# Fitting a minibinder to a bacterial YCII-related protein

The surface this binder covered was mostly helical, with small alanine patches set among charged and polar side chains. It belonged to a bacterial YCII-related domain-containing protein. All structures and binding effects described here were computed, not measured.

Target sequence: MSKKYVMWGSYCDQVLEKRTPHRQDHLDNLQALKNNGQLITIGPTQNLQKVFAVYVADTEAEARSLIEADPYWQHQIWTEYEIYEWVQVF

Starting minibinder, 90 residues: SEEERELMRKAAAVVLAELEAFAARFAEELGARSFRLEVAGVRRRSEKFYQVTLNLVLRRPDGSEEVVRFRSLANVKSPFFEARARRALR

This is the structural model for those sequences.
């Protein structure tokens, strides 16, 4: 894995209610990605409007596939995102 | 084991089905004439997660092929997994 990709994504409306049945699957997926070296960090903004994450992948296509396989994308908890190749300075 | 092979088959089917829309959109973005999404391999990473490697094979307008490879995870212990597998295998 040679590149890093920033995800800046949006949560659905009523996220606290809608994410509840999927949150454990989401967290489990994130932990597995981190253990595989495919995720560096992730977290929502305090107001739960946005998510920031850094994925590790060989290509942007692979990074996008990791986002879109996430339970939150599959269940419309995340509704859109931007992605940027990222150069980590420190 | 036979149980492990069954889970591998289900995991592959689930990931294929859930990333089909992504693959179609990505192929369109690249201007591909056609595409197919193939399972290139399945590997157990833990009791819970199976890694599915996919090849997205793109046919370019000039007739050449391009292969984009990506890896995704399936949580075979998710309470939603059996329903996802049944849906994928129909």
């Amino acid at each position: 894995m040679s590149k890093k990709y920033v995800m800046w994504g949006s949560y659905c409306d009523q996220v606290l209610e809608k994410r509840t049945p999927h949150r454990q699957d989401h967290l489990d997926n994130l932990q597995a990605l981190k253990n595989n070296g495919q995720l560096i960090t992730i977290g929502p903004t305090q107001n739960l409007q946005k998510v920031f994450a850094v994925y590790v992948a060989d290509t942007e296509a692979e990074a996008r596939s990791l986002i879109e396989a996430d339970p939150y994308w599959q269940h419309q908890i995340w509704t859109e995102y931007e992605i940027y190749e990222w150069v980590q300075v420190f | 084991s036979e149980e492990e092979r069954e889970l591998m088959r289900k995991a592959a089917a689930v990931v294929l089905a859930e990333l089909e829309a992504f693959a179609a959109r990505f192929a369109e973005e690249l201007g591909a004439r056609s595409f197919r999404l193939e399972v290139a391999g399945v590997r157990r990473r833990s009791e819970k997660f199976y890694q599915v490697t996919l090849n997205l094979v793109l046919r370019r307008p000039d007739g050449s092929e391009e292969v984009v490879r990506f890896r995704s995870l399936a949580n075979v212990k998710s309470p939603f997994f059996e329903a996802r597998a049944r849906r994928a295998l129909r």

Each candidate was made from, and compared with, the best design so far, called the baseline. Replacements always refer to the binder.

1. Leu19Tyr/Arg71Tyr changed a helix leucine resting on target Ala69 and a strand arginine salt-bridged to target Glu62. The binder was predicted to be looser than the baseline. No reliable bound structure emerged, though losing the charge pair was a plausible cost.

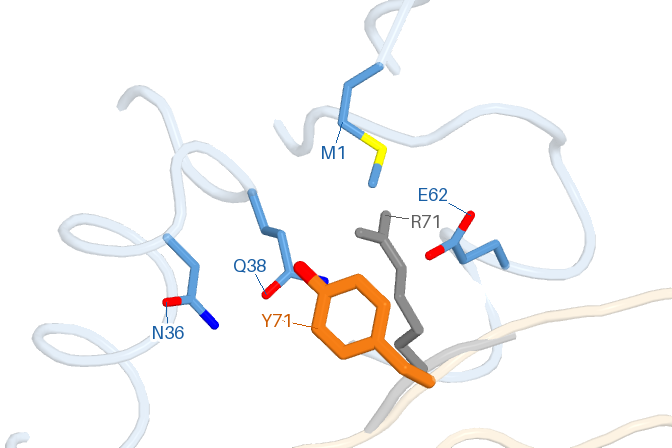
Arg71Tyr overlaid on the baseline pose near target Met1, Asn36, Gln38 and Glu62, with the old side chain gray, the new one orange and target residues blue. The close-ups each come from a single predicted structure, whose polar contacts are dashed; some don't hold up in repeat predictions, and the text doesn't count them.

2. Phe70Asn/Ser78Lys replaced a strand residue lying against target Glu62 and Ser65, and a loop serine hydrogen-bonded to target Asp25. With both in place, predicted binding fell. The new contacts were uncertain, and either the missing ring or the missing hydroxyl could have mattered.

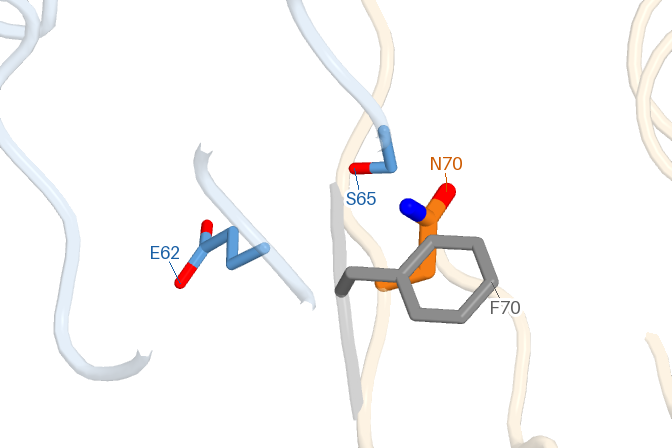
Phe70Asn overlaid on the baseline pose near target Glu62 and Ser65.

3. Consider Leu19Phe/Phe49Ile, where Leu19 had touched target Ala69 and Phe49, on a strand, had covered target Asp28, Asn29 and Ala32. The pair hurt predicted binding. The binder could not be placed with confidence, but isoleucine may have covered that patch less well than a flat ring.

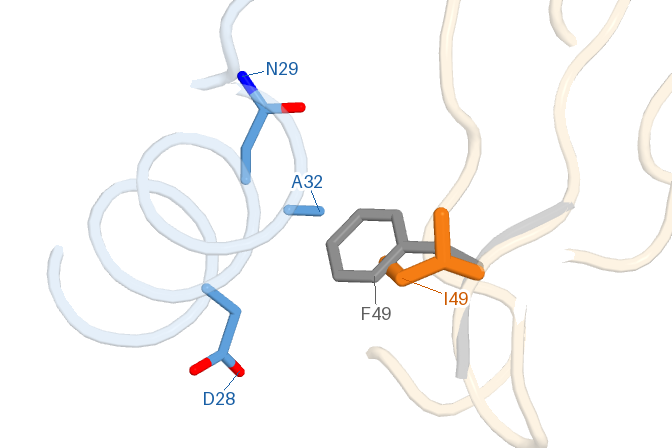
Phe49Ile overlaid on the baseline pose near target Asp28, Asn29 and Ala32.

4. Glu18Ile/Phe70Lys altered a helix residue that met target Gln74 through packing and a backbone hydrogen bond, plus the ring over target Glu62 and Ser65. There was reason to expect weaker binding. No dependable pose showed whether the lysine reached target Glu62, so lost packing was only a possible explanation.

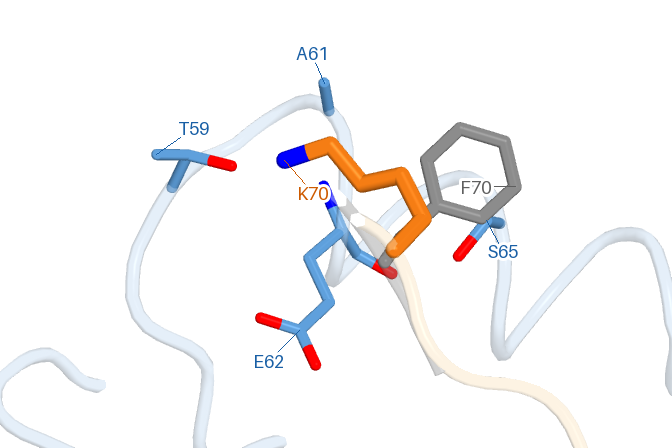
Phe70Lys overlaid on the baseline pose near target Thr59, Ala61, Glu62 and Ser65.

5. Glu18Ser/Phe49Ile shortened the residue beside target Gln74 and replaced the ring over target Asp28, Asn29 and Ala32. The modelled binder came out looser than the baseline, with its placement unresolved. Both candidates containing Phe49Ile had now lost ground, casting suspicion on that replacement without isolating it.

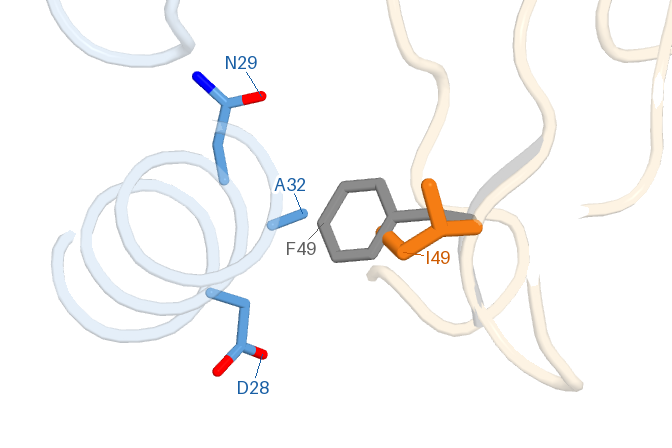
Phe49Ile and target Asp28, Asn29 and Ala32, shown in the baseline pose.

6. Glu18Ser/Arg45Asn changed the neighbor of target Gln74 and a loop arginine hydrogen-bonded to target Asn36. With these in place, predicted binding rose sharply, and this candidate became the baseline. Asn45 kept the bond to target Asn36 and binder Gln51 added another, while Ser18 made no lasting contact. The shorter, neutral amide may have fitted this polar site better, although Ser18 could also have contributed.

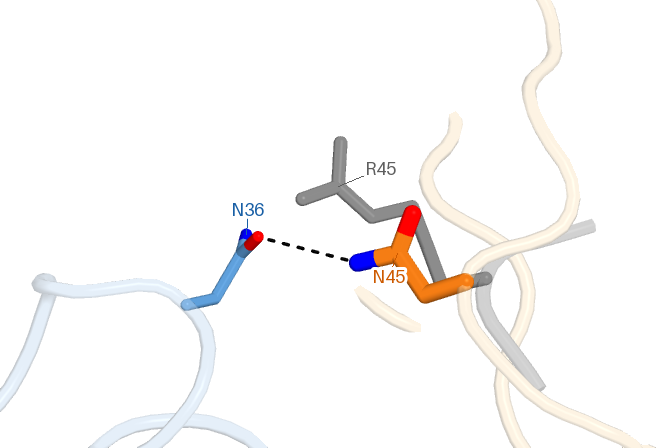
Arg45Asn beside target Asn36.

7. Next came Glu29Asn/Arg69Lys, at helix and strand positions salt-bridged to target Arg64 and Asp58, respectively. The pair badly hurt predicted binding and left no trustworthy pose. Lysine preserved its position's charge whereas asparagine did not, making Glu29Asn the likelier cause.

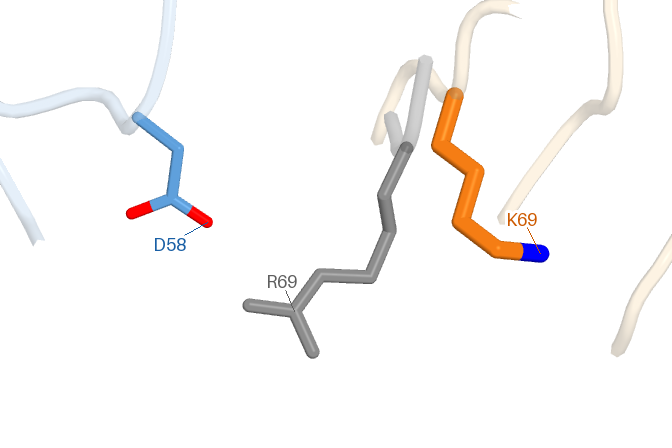
Arg69Lys beside target Asp58.

8. Glu29Lys/Val68Gly reversed the charge facing target Arg64 and removed a strand side chain that grazed target Thr59 and Ala61. There was reason to expect much weaker binding. Neither new residue held a stable contact. Lysine probably repelled the target arginine, and glycine may have loosened the strand.

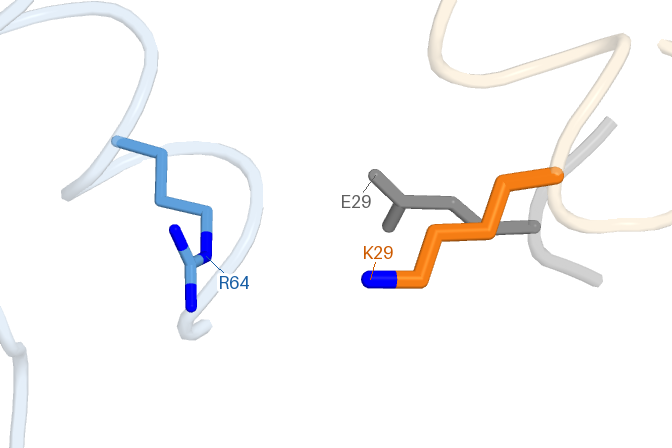
Glu29Lys beside target Arg64.

9. Glu29Gly/Phe80Lys replaced the partner of target Arg64 and a second-helix ring resting on target His75. The binder was predicted to be far looser than the baseline. Its pose was uncertain, but every replacement of Glu29 had accompanied a large drop, suggesting that its salt bridge mattered.

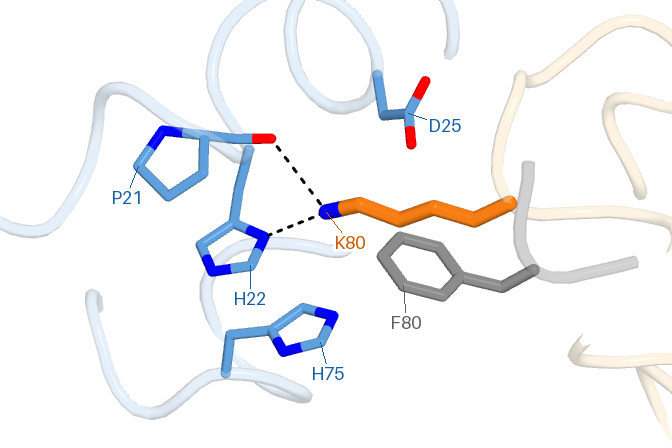
Phe80Lys near target Pro21, His22, Asp25 and His75.

10. Leu19Met/Arg69Glu changed a leucine that now only brushed target Ser65 and the arginine paired with target Asp58. With both in place, predicted binding stayed about level, and the baseline was kept. Met19 settled against target Ser65 and Ala69, while Glu69 only skimmed target Glu62. Either the added packing offset the lost salt bridge, or that bridge contributed little.

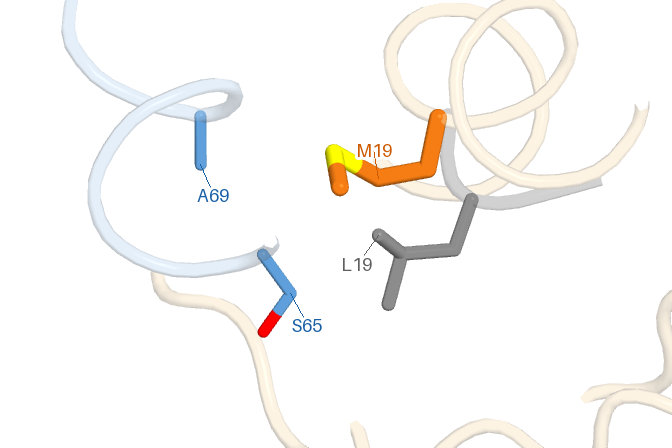
Leu19Met beside target Ser65 and Ala69.

11. Take Val15Met/Ser18Tyr, at two first-helix positions with no persistent target contact. The pair helped predicted binding and was carried forward. Tyr18 lay against target Glu68 and Ala69 and hydrogen-bonded to the backbone of target Ser65 and Ala69. Met15 made no stable contact, so the tyrosine's reach seemed the likelier explanation, though it was not tested alone.

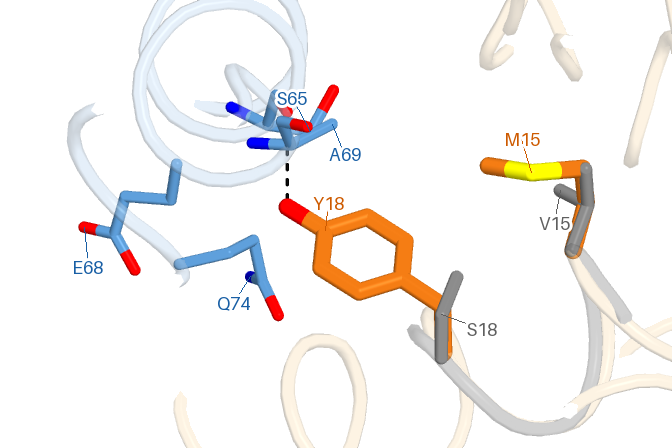
Ser18Tyr and Val15Met with target Ser65, Glu68, Ala69 and Gln74.

12. Phe70Gln/Leu73Phe changed two residues on one strand, the first covering target Ala61, Glu62 and Ser65, the second target Ala32, Leu33 and Asn36. There was reason to expect far weaker binding. No convincing complex emerged. Glutamine may have given up useful packing, or the larger Phe73 may have crowded its site.

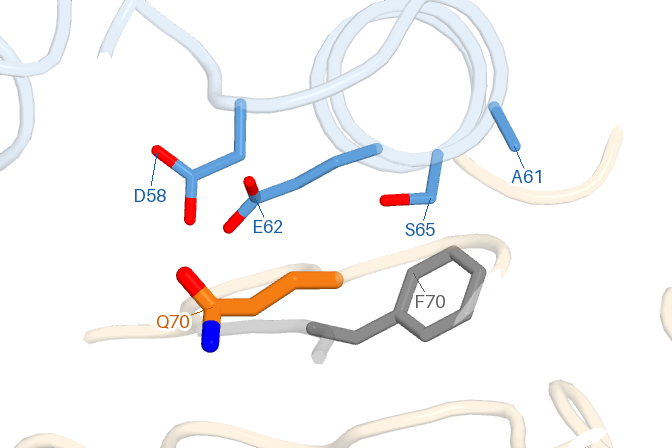
Phe70Gln overlaid on the baseline pose near target Asp58, Ala61, Glu62 and Ser65.

13. Asn45Arg/Arg71Tyr replaced the amide bonded to target Asn36 and an arginine with salt bridges to target Asp58 and Glu62 and backbone hydrogen bonds to target Gln38 and Glu62. The modelled binder was much looser than the baseline. Its contacts could not be assigned, but tyrosine lacked the charge to pair with those acids, and restoring Arg45 may have added to the cost.

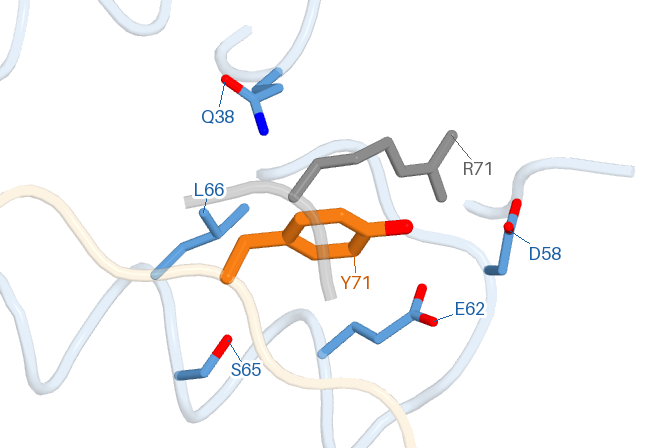
Arg71Tyr near target Gln38, Asp58, Glu62, Ser65 and Leu66.

14. Phe26Ile/Phe70Thr removed two rings that touched target Ala61, with Phe70 also covering target Glu62 and Ser65. With these replacements, predicted binding fell. Ile26 only grazed target Arg64, Thr70 retained just target Ser65, and Tyr18 lost its bonds to the backbone of target Ser65 and Ala69. The smaller side chains probably left too much of this helix uncovered.

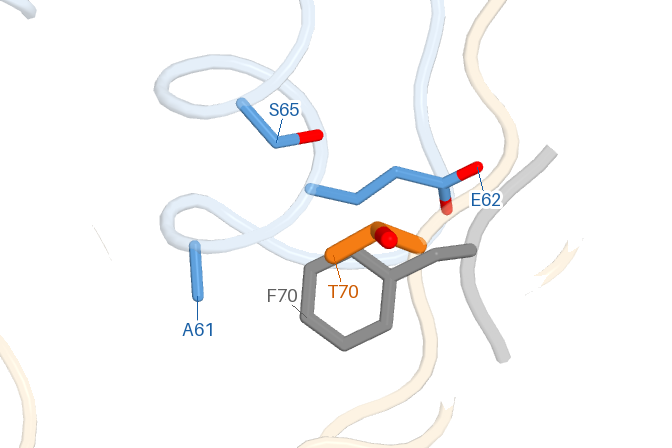
Phe70Thr beside target Ala61, Glu62 and Ser65.

15. Consider Phe26Leu/Val68Glu, which replaced the helix ring on target Ala61 and the valine lightly touching target Thr59. The pair helped predicted binding and entered the baseline. Binder Glu68 hydrogen-bonded to target Thr59 and pressed against it and Ala61, while Leu26 only brushed target Ala61 and Arg64. The glutamate plausibly more than made up for the missing ring. Tyr18 lost the same bonds as in the previous candidate, suggesting they were dispensable.

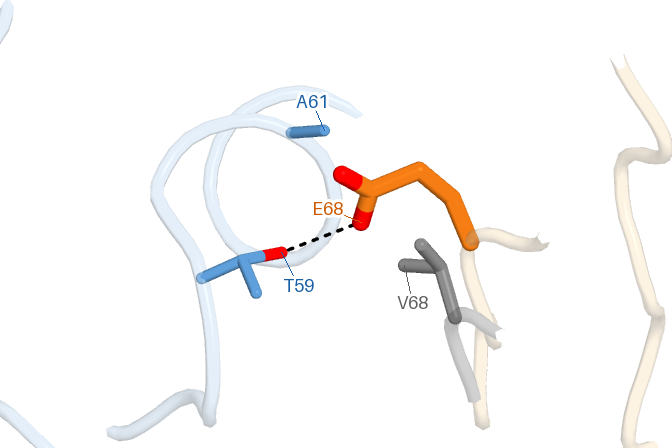
Val68Glu beside target Thr59 and Ala61.

16. Leu73His/Pro79Asn changed the leucine nestled against target Ala32 and Leu33 and a loop proline just reaching target Asp25. There was reason to expect much weaker binding. His73 hydrogen-bonded to target Asn36 but left Leu33, and binder Asn45 lost its own bond to Asn36. Asn79 still grazed target Asp25. Histidine may have sacrificed nonpolar packing while competing with Asn45, though losing proline could also have loosened the loop.

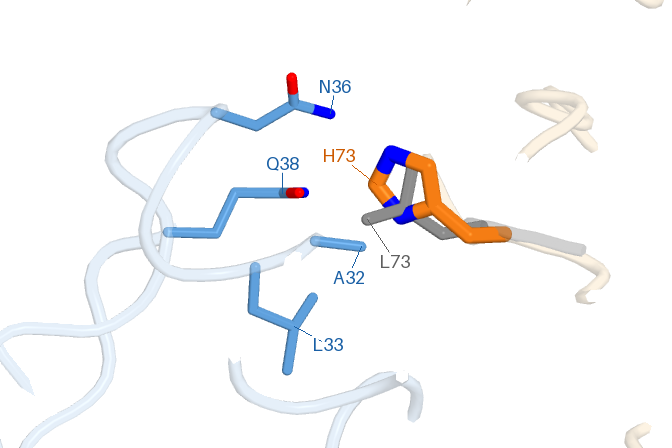
Leu73His near target Ala32, Leu33, Asn36 and Gln38.

17. Tyr18Gln/Lys48His replaced the ring against target Ala69 and Gln74 and a loop lysine salt-bridged to target Asp28. The binder was predicted to be on par with the baseline, which stayed unchanged. Gln18 kept the contacts with target Gln74, while His48 found no steady partner. New contacts from binder Leu19 to target Glu68 and binder Asn75 to target Asp25 may have compensated.

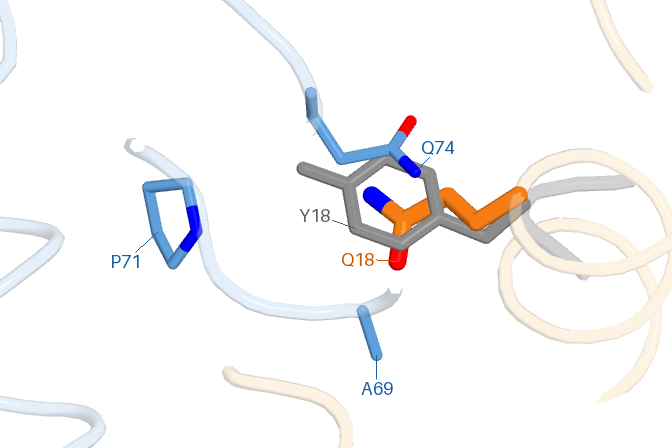
Tyr18Gln near target Ala69, Pro71 and Gln74.

The best design was candidate 15, predicted to bind far better than the start and differing from it by Val15Met/Glu18Tyr/Phe26Leu/Arg45Asn/Val68Glu.

Final sequence: SEEERELMRKAAAVMLAYLEAFAARLAEELGARSFRLEVAGVRRNSEKFYQVTLNLVLRRPDGSEEVERFRSLANVKSPFFEARARRALR

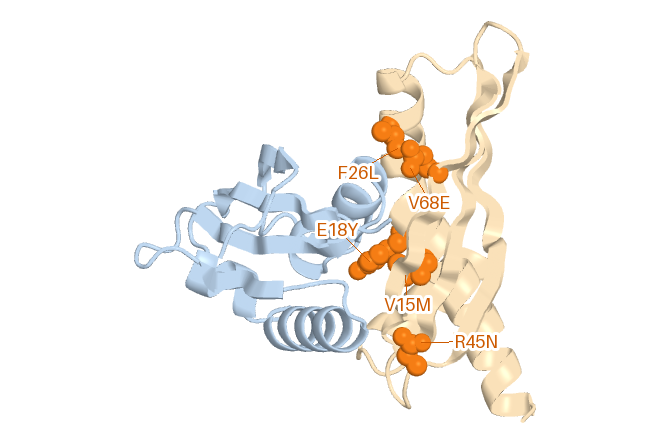
The final complex, with the target pale blue, the binder pale orange and side chains that differ from the start as orange spheres.

Because replacements came in pairs, the preferences at individual positions remained inferences. The predictions favored nonpolar cover for the target's helices: rings at binder positions 49 and 70, and leucine at 73 against target Ala32 and Leu33. Binder Tyr18, Leu19 and the untested Phe22 extended that cover. Around it, they favored matched charges, with binder Glu29 facing target Arg64 and binder Arg71 facing target Asp58 and Glu62. They also favored hydrogen bonds from a short amide at binder position 45 to target Asn36, and from glutamate at binder position 68 to target Thr59.

Binder positions 18, 48 and 69 appeared more forgiving. The changes to avoid were removing the charge at 29 or 71, trading the ring at 49 for isoleucine or the one at 70 for a polar side chain, and putting a ring at 73.